Biochemist: What surface does the binder cover on our target, a Dabb family protein from Anaerolineae?

Target: MIRHVVLLKFKPEASAAERDDLVKMLGQLAHDVETVRELSVGVDFDGSARACDLALIVDFDDREGLNTYAVHPMHIPVKKRIGELCEGVYVVDYELA

Starting binder: SSEELEFDEDDTKEEVKDKIADQLDNDPVEYVIEALIENGLDNADKAIKLWKEVLDEEELEELKEVLEILKEFFEKR

The predicted pose of the binder on its target:
Amino acid sequence: MIRHVVLLKFKPEASAAERDDLVKMLGQLAHDVETVRELSVGVDFDGSARACDLALIVDFDDREGLNTYAVHPMHIPVKKRIGELCEGVYVVDYELA
Amino acid sequence: SSEELEFDEDDTKEEVKDKIADQLDNDPVEYVIEALIENGLDNADKAIKLWKEVLDEEELEELKEVLEILKEFFEKR
């Protein structure tokens, strides 16, 4: 089992509506990409100096599932939108015991 | 057009992505290729199989052409 963790920081000019739309787009990936086993998206509530703005956590059965997700037609527009709205993108991929 | 793509021998992955973005500009093929550069070109056949359902013939041919160029470029380094 592979866990893909993404932390995002929005650009200051990203509007509240745009931020909400990205969160919805991220959530939709669970339905659009067949290799997604589990998906969680959440917005930071604290806003501390170290905080990012949102987290995406995606689980796959194996690395093949992650590789399919990375190049999937339904994921690519979301990645493009992340690049447009975010100034920070931080990723960790690891195996679950 | 993929015909205008030229890479310098010492280009980094980021410089290759920048040149692709300049040439393909907002093309869905641009973003697929960038994802393949980041995640490994050994996923190219998987990407072609997934994207043949959404790309037209010209876009699919462009994807294949650019991927061939990139495979040769990265294999020589």
């Amino acid at each position: 089992m592979i866990r893909h963790v993404v932390l995002l920081k929005f650009k200051p000019e990203a509007s509240a509506a745009e931020r909400d739309d990205l969160v919805k787009m991220l959530g939709q990936l669970a339905h659009d990409v067949e290799t997604v086993r589990e998906l969680s998206v959440g917005v930071d509530f604290d806003g501390s100096a170290r905080a990012c703005d949102l987290a995406l956590i995606v689980d796959f059965d194996d690395r093949e599932g992650l590789n399919t997700y990375a190049v999937h037609p339904m994921h690519i527009p979301v990645k493009k939108r992340i690049g447009e709205l975010c100034e920070g993108v931080y990723v960790v991929d690891y195996e679950l015991a | 057009s993929s015909e205008e793509l030229e890479f310098d021998e010492d280009d980094t992955k980021e410089e290759v992505k920048d040149k692709i973005a300049d040439q393909l500009d907002n093309d869905p093929v641009e973003y697929v290729i960038e994802a393949l550069i980041e995640n490994g070109l050994d996923n190219a056949d998987k990407a072609i199989k997934l994207w043949k359902e959404v790309l037209d013939e010209e876009e699919l041919e462009e994807l294949k052409e650019v991927l061939e160029i990139l495979k040769e470029f990265f294999e020589k380094r």

Structural biologist: A mostly helical patch from E64 to K80, including a loop at H72 and P73. The minibinder meets it with helices 2 and 3. All structures and outcomes here are computed predictions, with no binding measured.

Biochemist: The starting design is our first reference. In binder helix 2, Y31 rests against target I76 and K80, and N39 against A70. What does Y31L/N39R do?

Structural biologist: Predicted affinity increases, and this becomes the reference. L31 keeps the same partners, while R39 extends to target L66 and N67 as well as A70. That reach may help, though the mutations aren't separated.

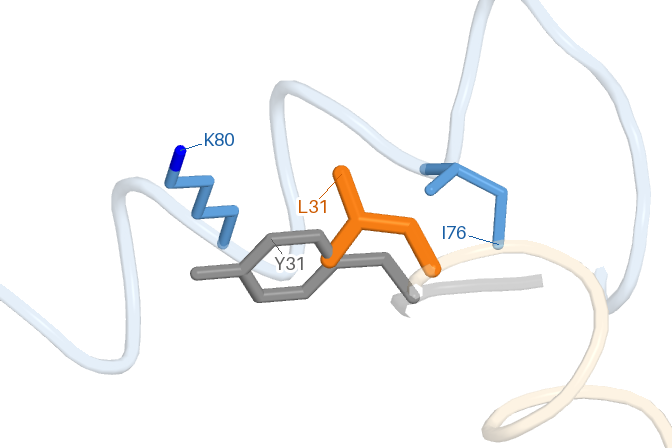
Y31L beside target I76 and K80, with the old side chain gray, the new one orange and target residues blue. Only one of the repeated predictions is pictured each time, with dashes for its possible hydrogen bonds; the text follows the consensus of the predictions, so the two can differ.

Biochemist: Next is I20V/R39N. I20, in helix 1, has no lasting target contact, and R39 has the partners you just named.

Structural biologist: The modelled interaction gets weaker. V20 stays off the interface, and N39 retains only target A70, so losing arginine's reach is the likelier cause.

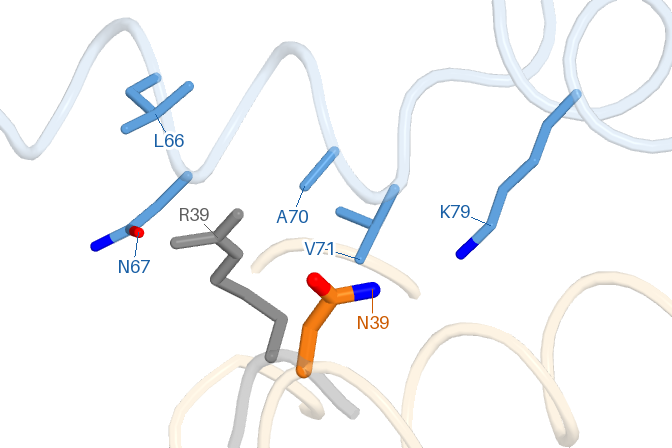
R39N with target L66, N67 and A70.

Biochemist: And R39N/N43F, which also replaces the helix 3 asparagine lying against target N67?

Structural biologist: Predicted binding falls sharply. F43 still meets N67, but N39 only grazes target A70 and K79. A bulky ring may suit that polar neighbor poorly, compounding the loss of arginine.

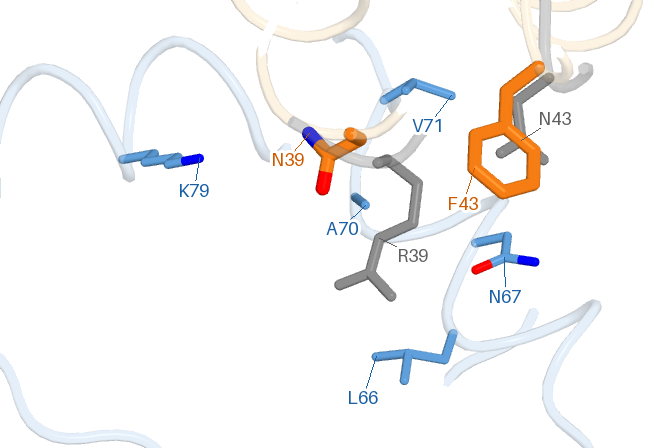
R39N/N43F near target N67, A70 and K79.

Biochemist: E38, in helix 2, forms a salt bridge with target K79. What about E38R?

Structural biologist: It is predicted to be very damaging. R38 finds no stable partner, presumably because it repels the lysine. A new salt bridge from binder R39 to target D93 doesn't compensate.

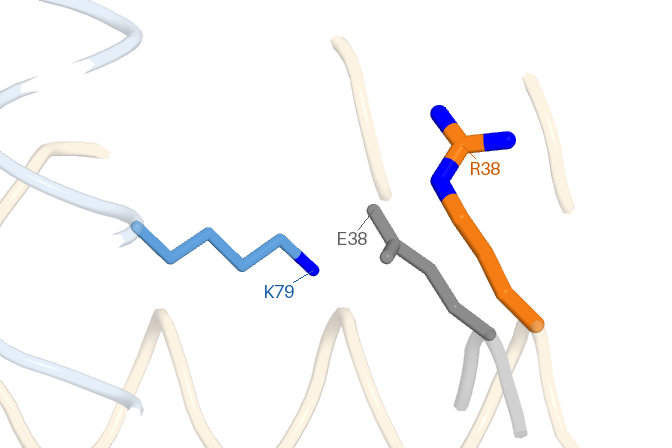
E38R beside target K79.

Biochemist: L36, also in helix 2, leans on target V71. How does L36V fare?

Structural biologist: It is predicted to improve binding and joins the reference. V36 only brushes V71 here, so the contacts don't explain the gain.

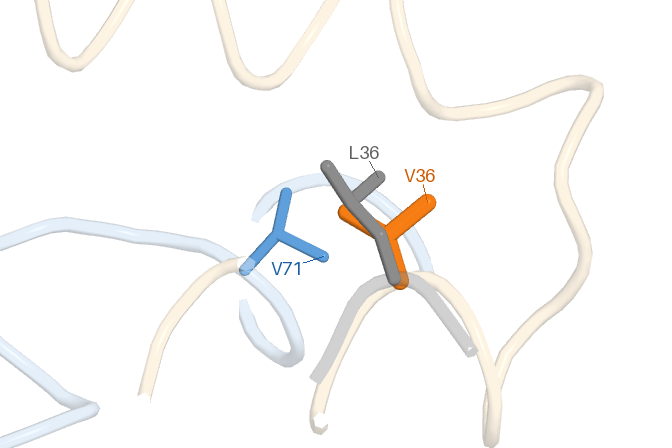
L36V beside target V71.

Biochemist: Now D27E/V32A/E38D/A47G. In helix 2, D27 and E38 pair with target K80 and K79, and V32 skims V71. A47, in helix 3, sits against V71.

Structural biologist: Predicted affinity decreases. Both salt bridges survive, but A32 leaves V71 and G47 hardly reaches it. Neighboring contacts shift, with binder L31 losing target K80 and binder W51 losing H72. Thinner nonpolar packing could be responsible, though no mutation is isolated.

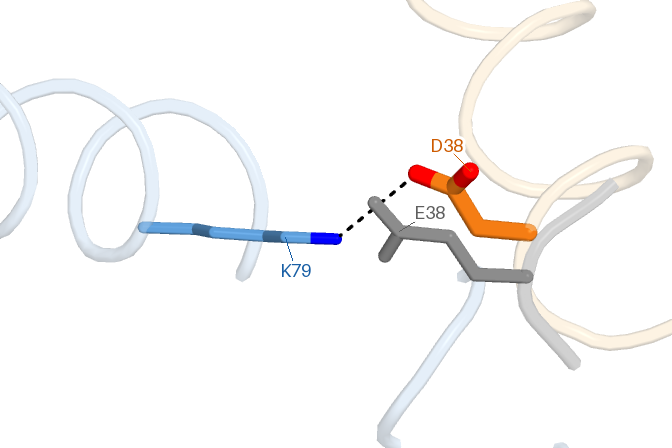
E38D beside target K79.

Biochemist: What about L24V, at a loop position with no regular target contact?

Structural biologist: It is predicted to be harmless, with no clear gain, so the reference stays. V24 is likewise away from the interface.

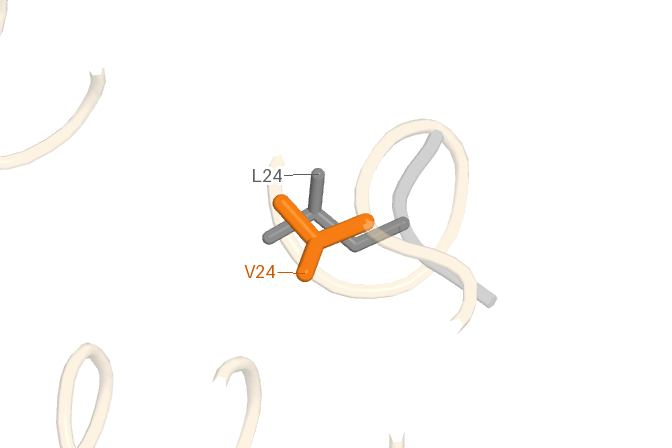
L24V, with no target residue close enough to draw.

Biochemist: Take L31V/E38A/R39Q/L50F. L31 touches target I76 and K80, E38 pairs with K79, R39 spans L66, N67 and A70, and L50, in helix 3, covers H72 and P73.

Structural biologist: The combination is predicted to be severely harmful. No reliable binding arrangement emerges, so I can't describe new contacts. Removing the acid facing K79 is one plausible contributor.

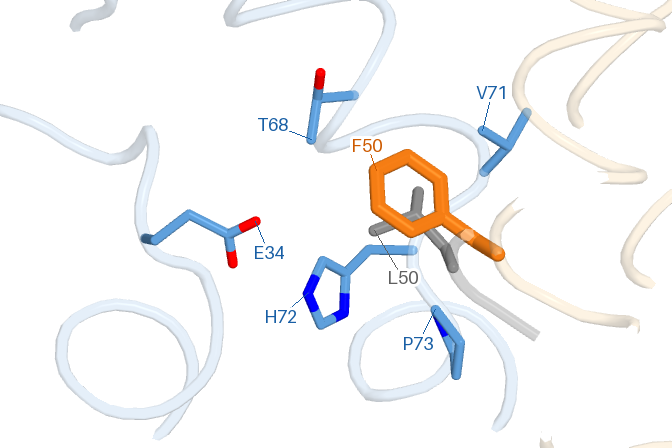
L50F near target T68, H72 and P73.

Biochemist: And V36L/E38D/R39S/L50K? V36 lightly touches target V71, and the others have those same partners.

Structural biologist: Predicted affinity drops steeply, and the binder's placement is uncertain. Serine lacks arginine's reach, and lysine puts charge where leucine covered a proline, but either explanation is conjecture.

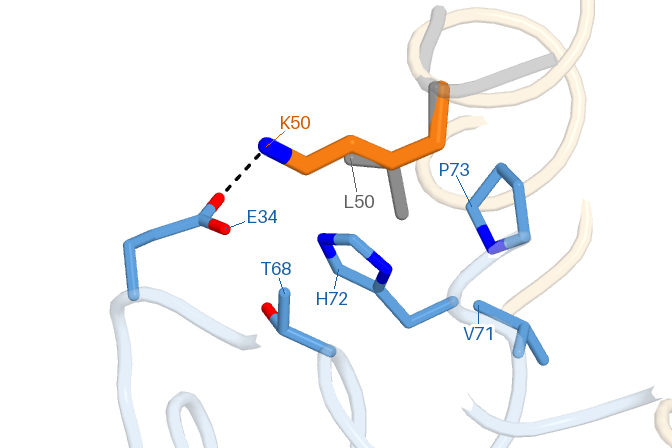
L50K near target H72 and P73.

Biochemist: D27G/L31I/E38P/K46R changes the residues facing target K80, I76 and K79, plus K46. That helix 3 lysine pairs with target E64, hydrogen-bonds to T68 and lies along N67.

Structural biologist: This is predicted to impair binding greatly, leaving no trustworthy arrangement. Two acids disappear, and glycine and proline could destabilize helix 2. It says little about K46R alone.

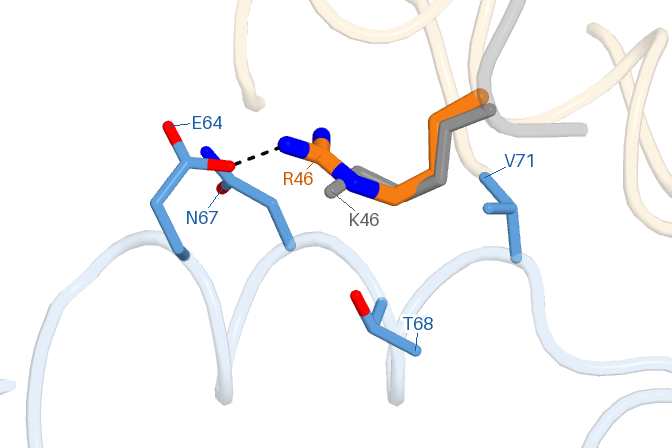
K46R near target E64, N67 and T68.

Biochemist: What of D27A/L31I/V32T/R39Q? The old residues meet target K80, then I76 and K80, then V71 faintly, then L66, N67 and A70.

Structural biologist: The modelled interaction gets much weaker. A27 cannot form the salt bridge, I31 keeps its partners, and T32 grazes target I76. Q39 hydrogen-bonds to N67 and touches A70 but loses L66. Losing both charged side chains may outweigh the new bond.

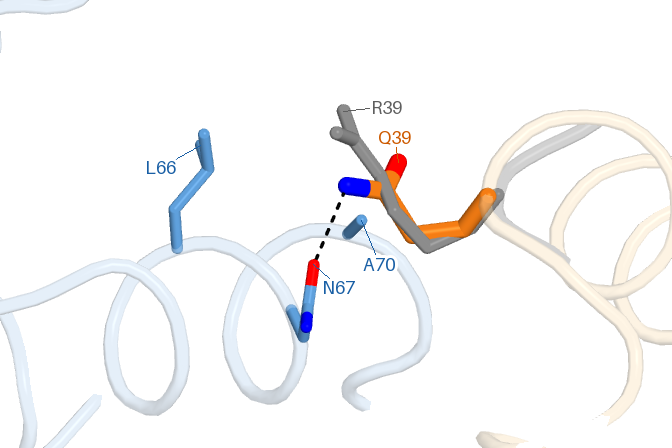
R39Q with target L66, N67 and A70.

Biochemist: N43 lies against target N67. What happens with N43A alone?

Structural biologist: A large decrease in predicted affinity. A43 still touches N67, but binder K46 loses its hydrogen bond to target T68, and binder R39 trades packing for a hydrogen bond to N67 and a salt bridge to D93. I infer that asparagine helps organize its neighbors.

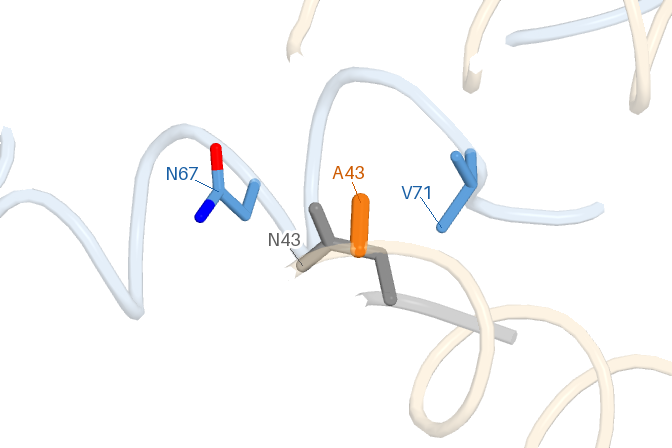
N43A near target N67 and V71.

Biochemist: Then R39D/L50F, changing the arginine along target L66, N67 and A70 and the leucine over H72 and P73?

Structural biologist: It is predicted to be highly damaging, with no dependable placement. Aspartate shortens the side chain and reverses its charge, but the added ring could matter too.

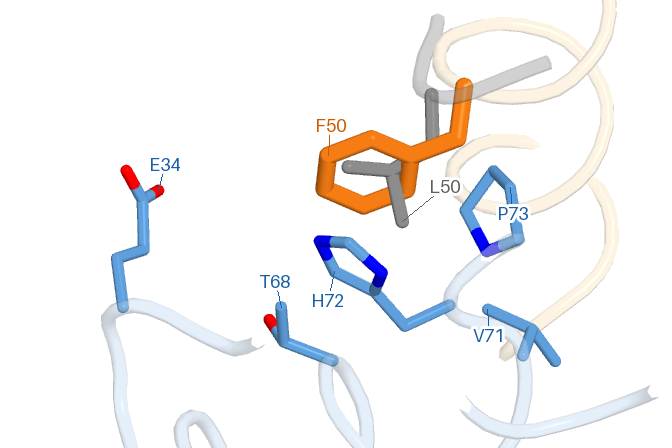
L50F with target T68, H72 and P73.

Biochemist: How about R39Y by itself, at that same arginine?

Structural biologist: It is predicted to impair binding. Y39 keeps target L66 and A70 but misses N67. Binder K46 also loses N67, while gaining a hydrogen bond to the target's E64 backbone. Size alone apparently cannot replace a flexible, charged chain.

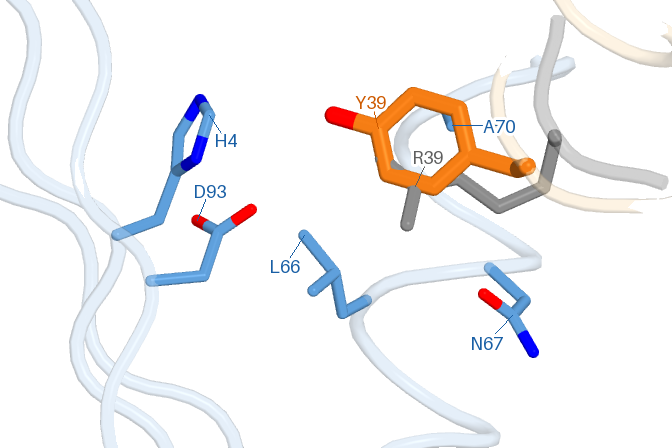
R39Y near target L66, N67 and A70.

Biochemist: Consider T12S/D27E/E30A/L70V. D27 pairs with target K80. The binder's T12 in a loop, E30 in helix 2 and L70 in helix 4 make no persistent target contact.

Structural biologist: The set is predicted to be advantageous and becomes the reference. E27 keeps the salt bridge and also lies against K80, while binder L50 gains target T68. Glutamate's length may help, but D27E also appeared in a mutant with lower predicted affinity, and the other mutations could act indirectly.

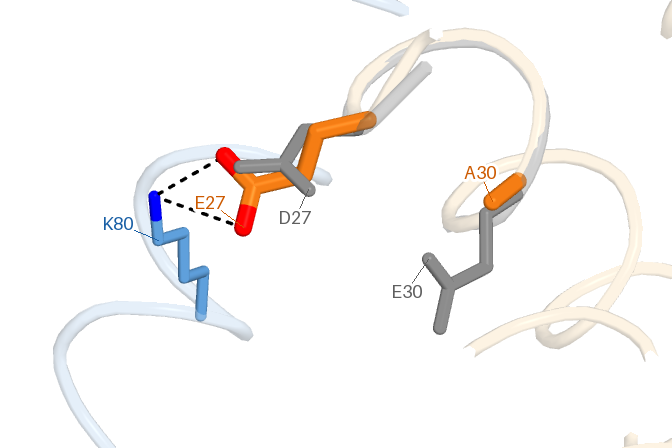
D27E/E30A with target K80.

Biochemist: And V16A/L50Y? V16, in helix 1, is off the interface, and L50 now covers target T68, H72 and P73.

Structural biologist: Predicted affinity goes down. Y50 keeps those partners and hydrogen-bonds to target E34, yet binder R39 and K46 both lose their packing against N67. The ring may shift the binder, or A16 may loosen its fold.

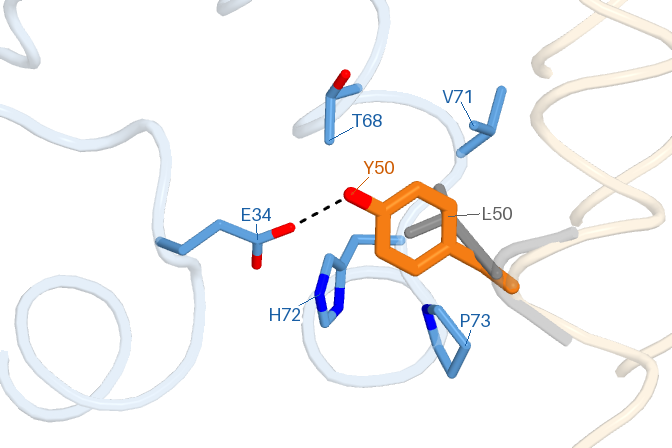
L50Y with target E34, T68, H72 and P73.

Biochemist: E38N/R39Q/L50F/W51R alters the residues facing target K79, N67 and H72, plus W51. That helix 3 tryptophan hydrogen-bonds to the target's V71 backbone and covers H72, P73 and I76.

Structural biologist: The modelled interaction weakens drastically, and no convincing arrangement remains. Losing both the broad ring and the acid could explain it, though the mutations can't be judged individually.

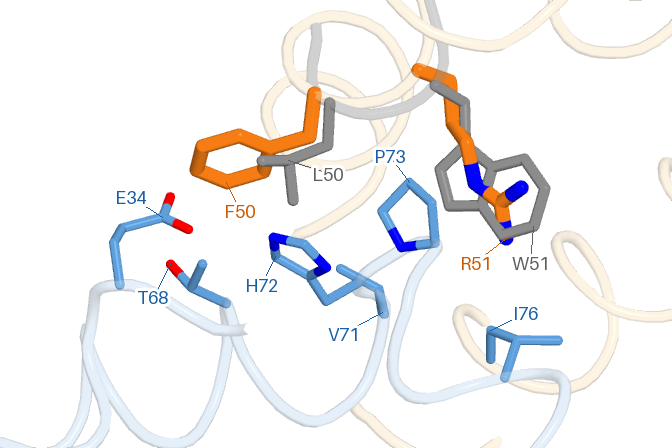
W51R/L50F near target V71, H72, P73 and I76, with the mutant overlaid on the earlier design's pose.

Biochemist: What about L31Q/E38Y/R39Y/K46Q? L31 meets target I76 and K80, E38 meets K79, R39 spans L66, N67 and A70, and K46 engages E64, N67, T68 and V71.

Structural biologist: It is predicted to be very harmful. Q31 keeps its partners, but Y38 has none, Y39 retains only A70, and Q46 just skims T68. The vanished salt bridges to K79 and E64 probably contribute.

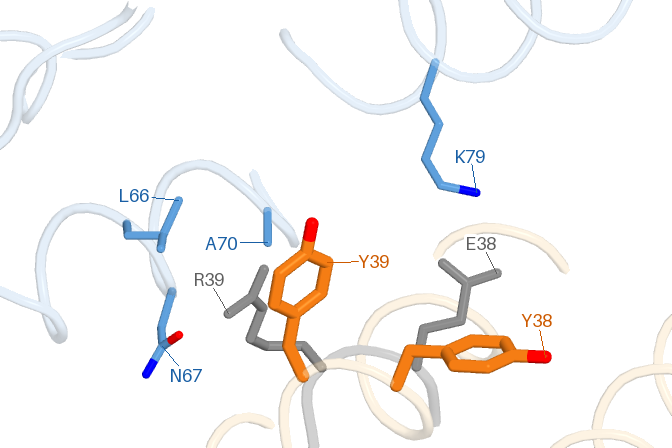
R39Y/E38Y near target L66, N67, A70 and K79.

Biochemist: Which design comes out best overall?

Structural biologist: The one carrying T12S/D27E/E30A/Y31L/L36V/N39R/L70V. Its predicted binding is far stronger than the starting design's, and its interface is modelled with confidence.

Final binder: SSEELEFDEDDSKEEVKDKIADQLDNEPVALVIEAVIERGLDNADKAIKLWKEVLDEEELEELKEVLEIVKEFFEKR

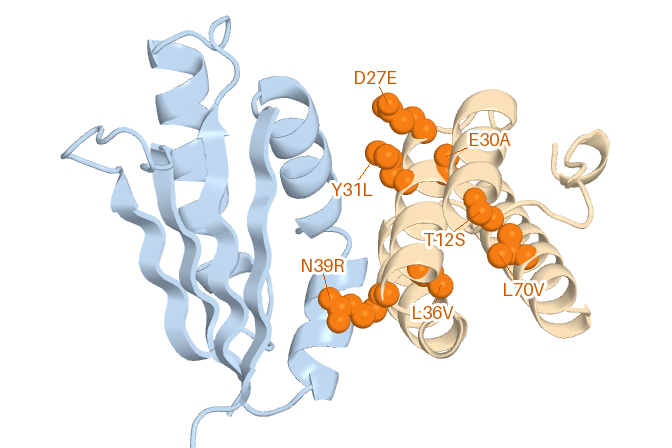
The final complex, with the target pale blue, the binder pale orange and side chains that differ from the start as orange spheres.

Biochemist: So what does this target want from a binder?

Structural biologist: The predictions favor a nonpolar center with complementary charges around it. Binder V36 and A47 meet target V71, L31 meets I76, and L50, W51 and V54 cover the H72 and P73 loop, although several of these are never varied alone. Around them, the predictions favor acids at binder positions 27 and 38 for target K80 and K79, and lysine at 46 for E64. Near target N67, they favor arginine at 39 and asparagine at 43.

The clearest things to avoid are a positive charge at 38, alanine at 43 and tyrosine at 39. Shorter side chains at 39 and aromatic rings at 50 also accompany weaker predicted binding, though always alongside other mutations.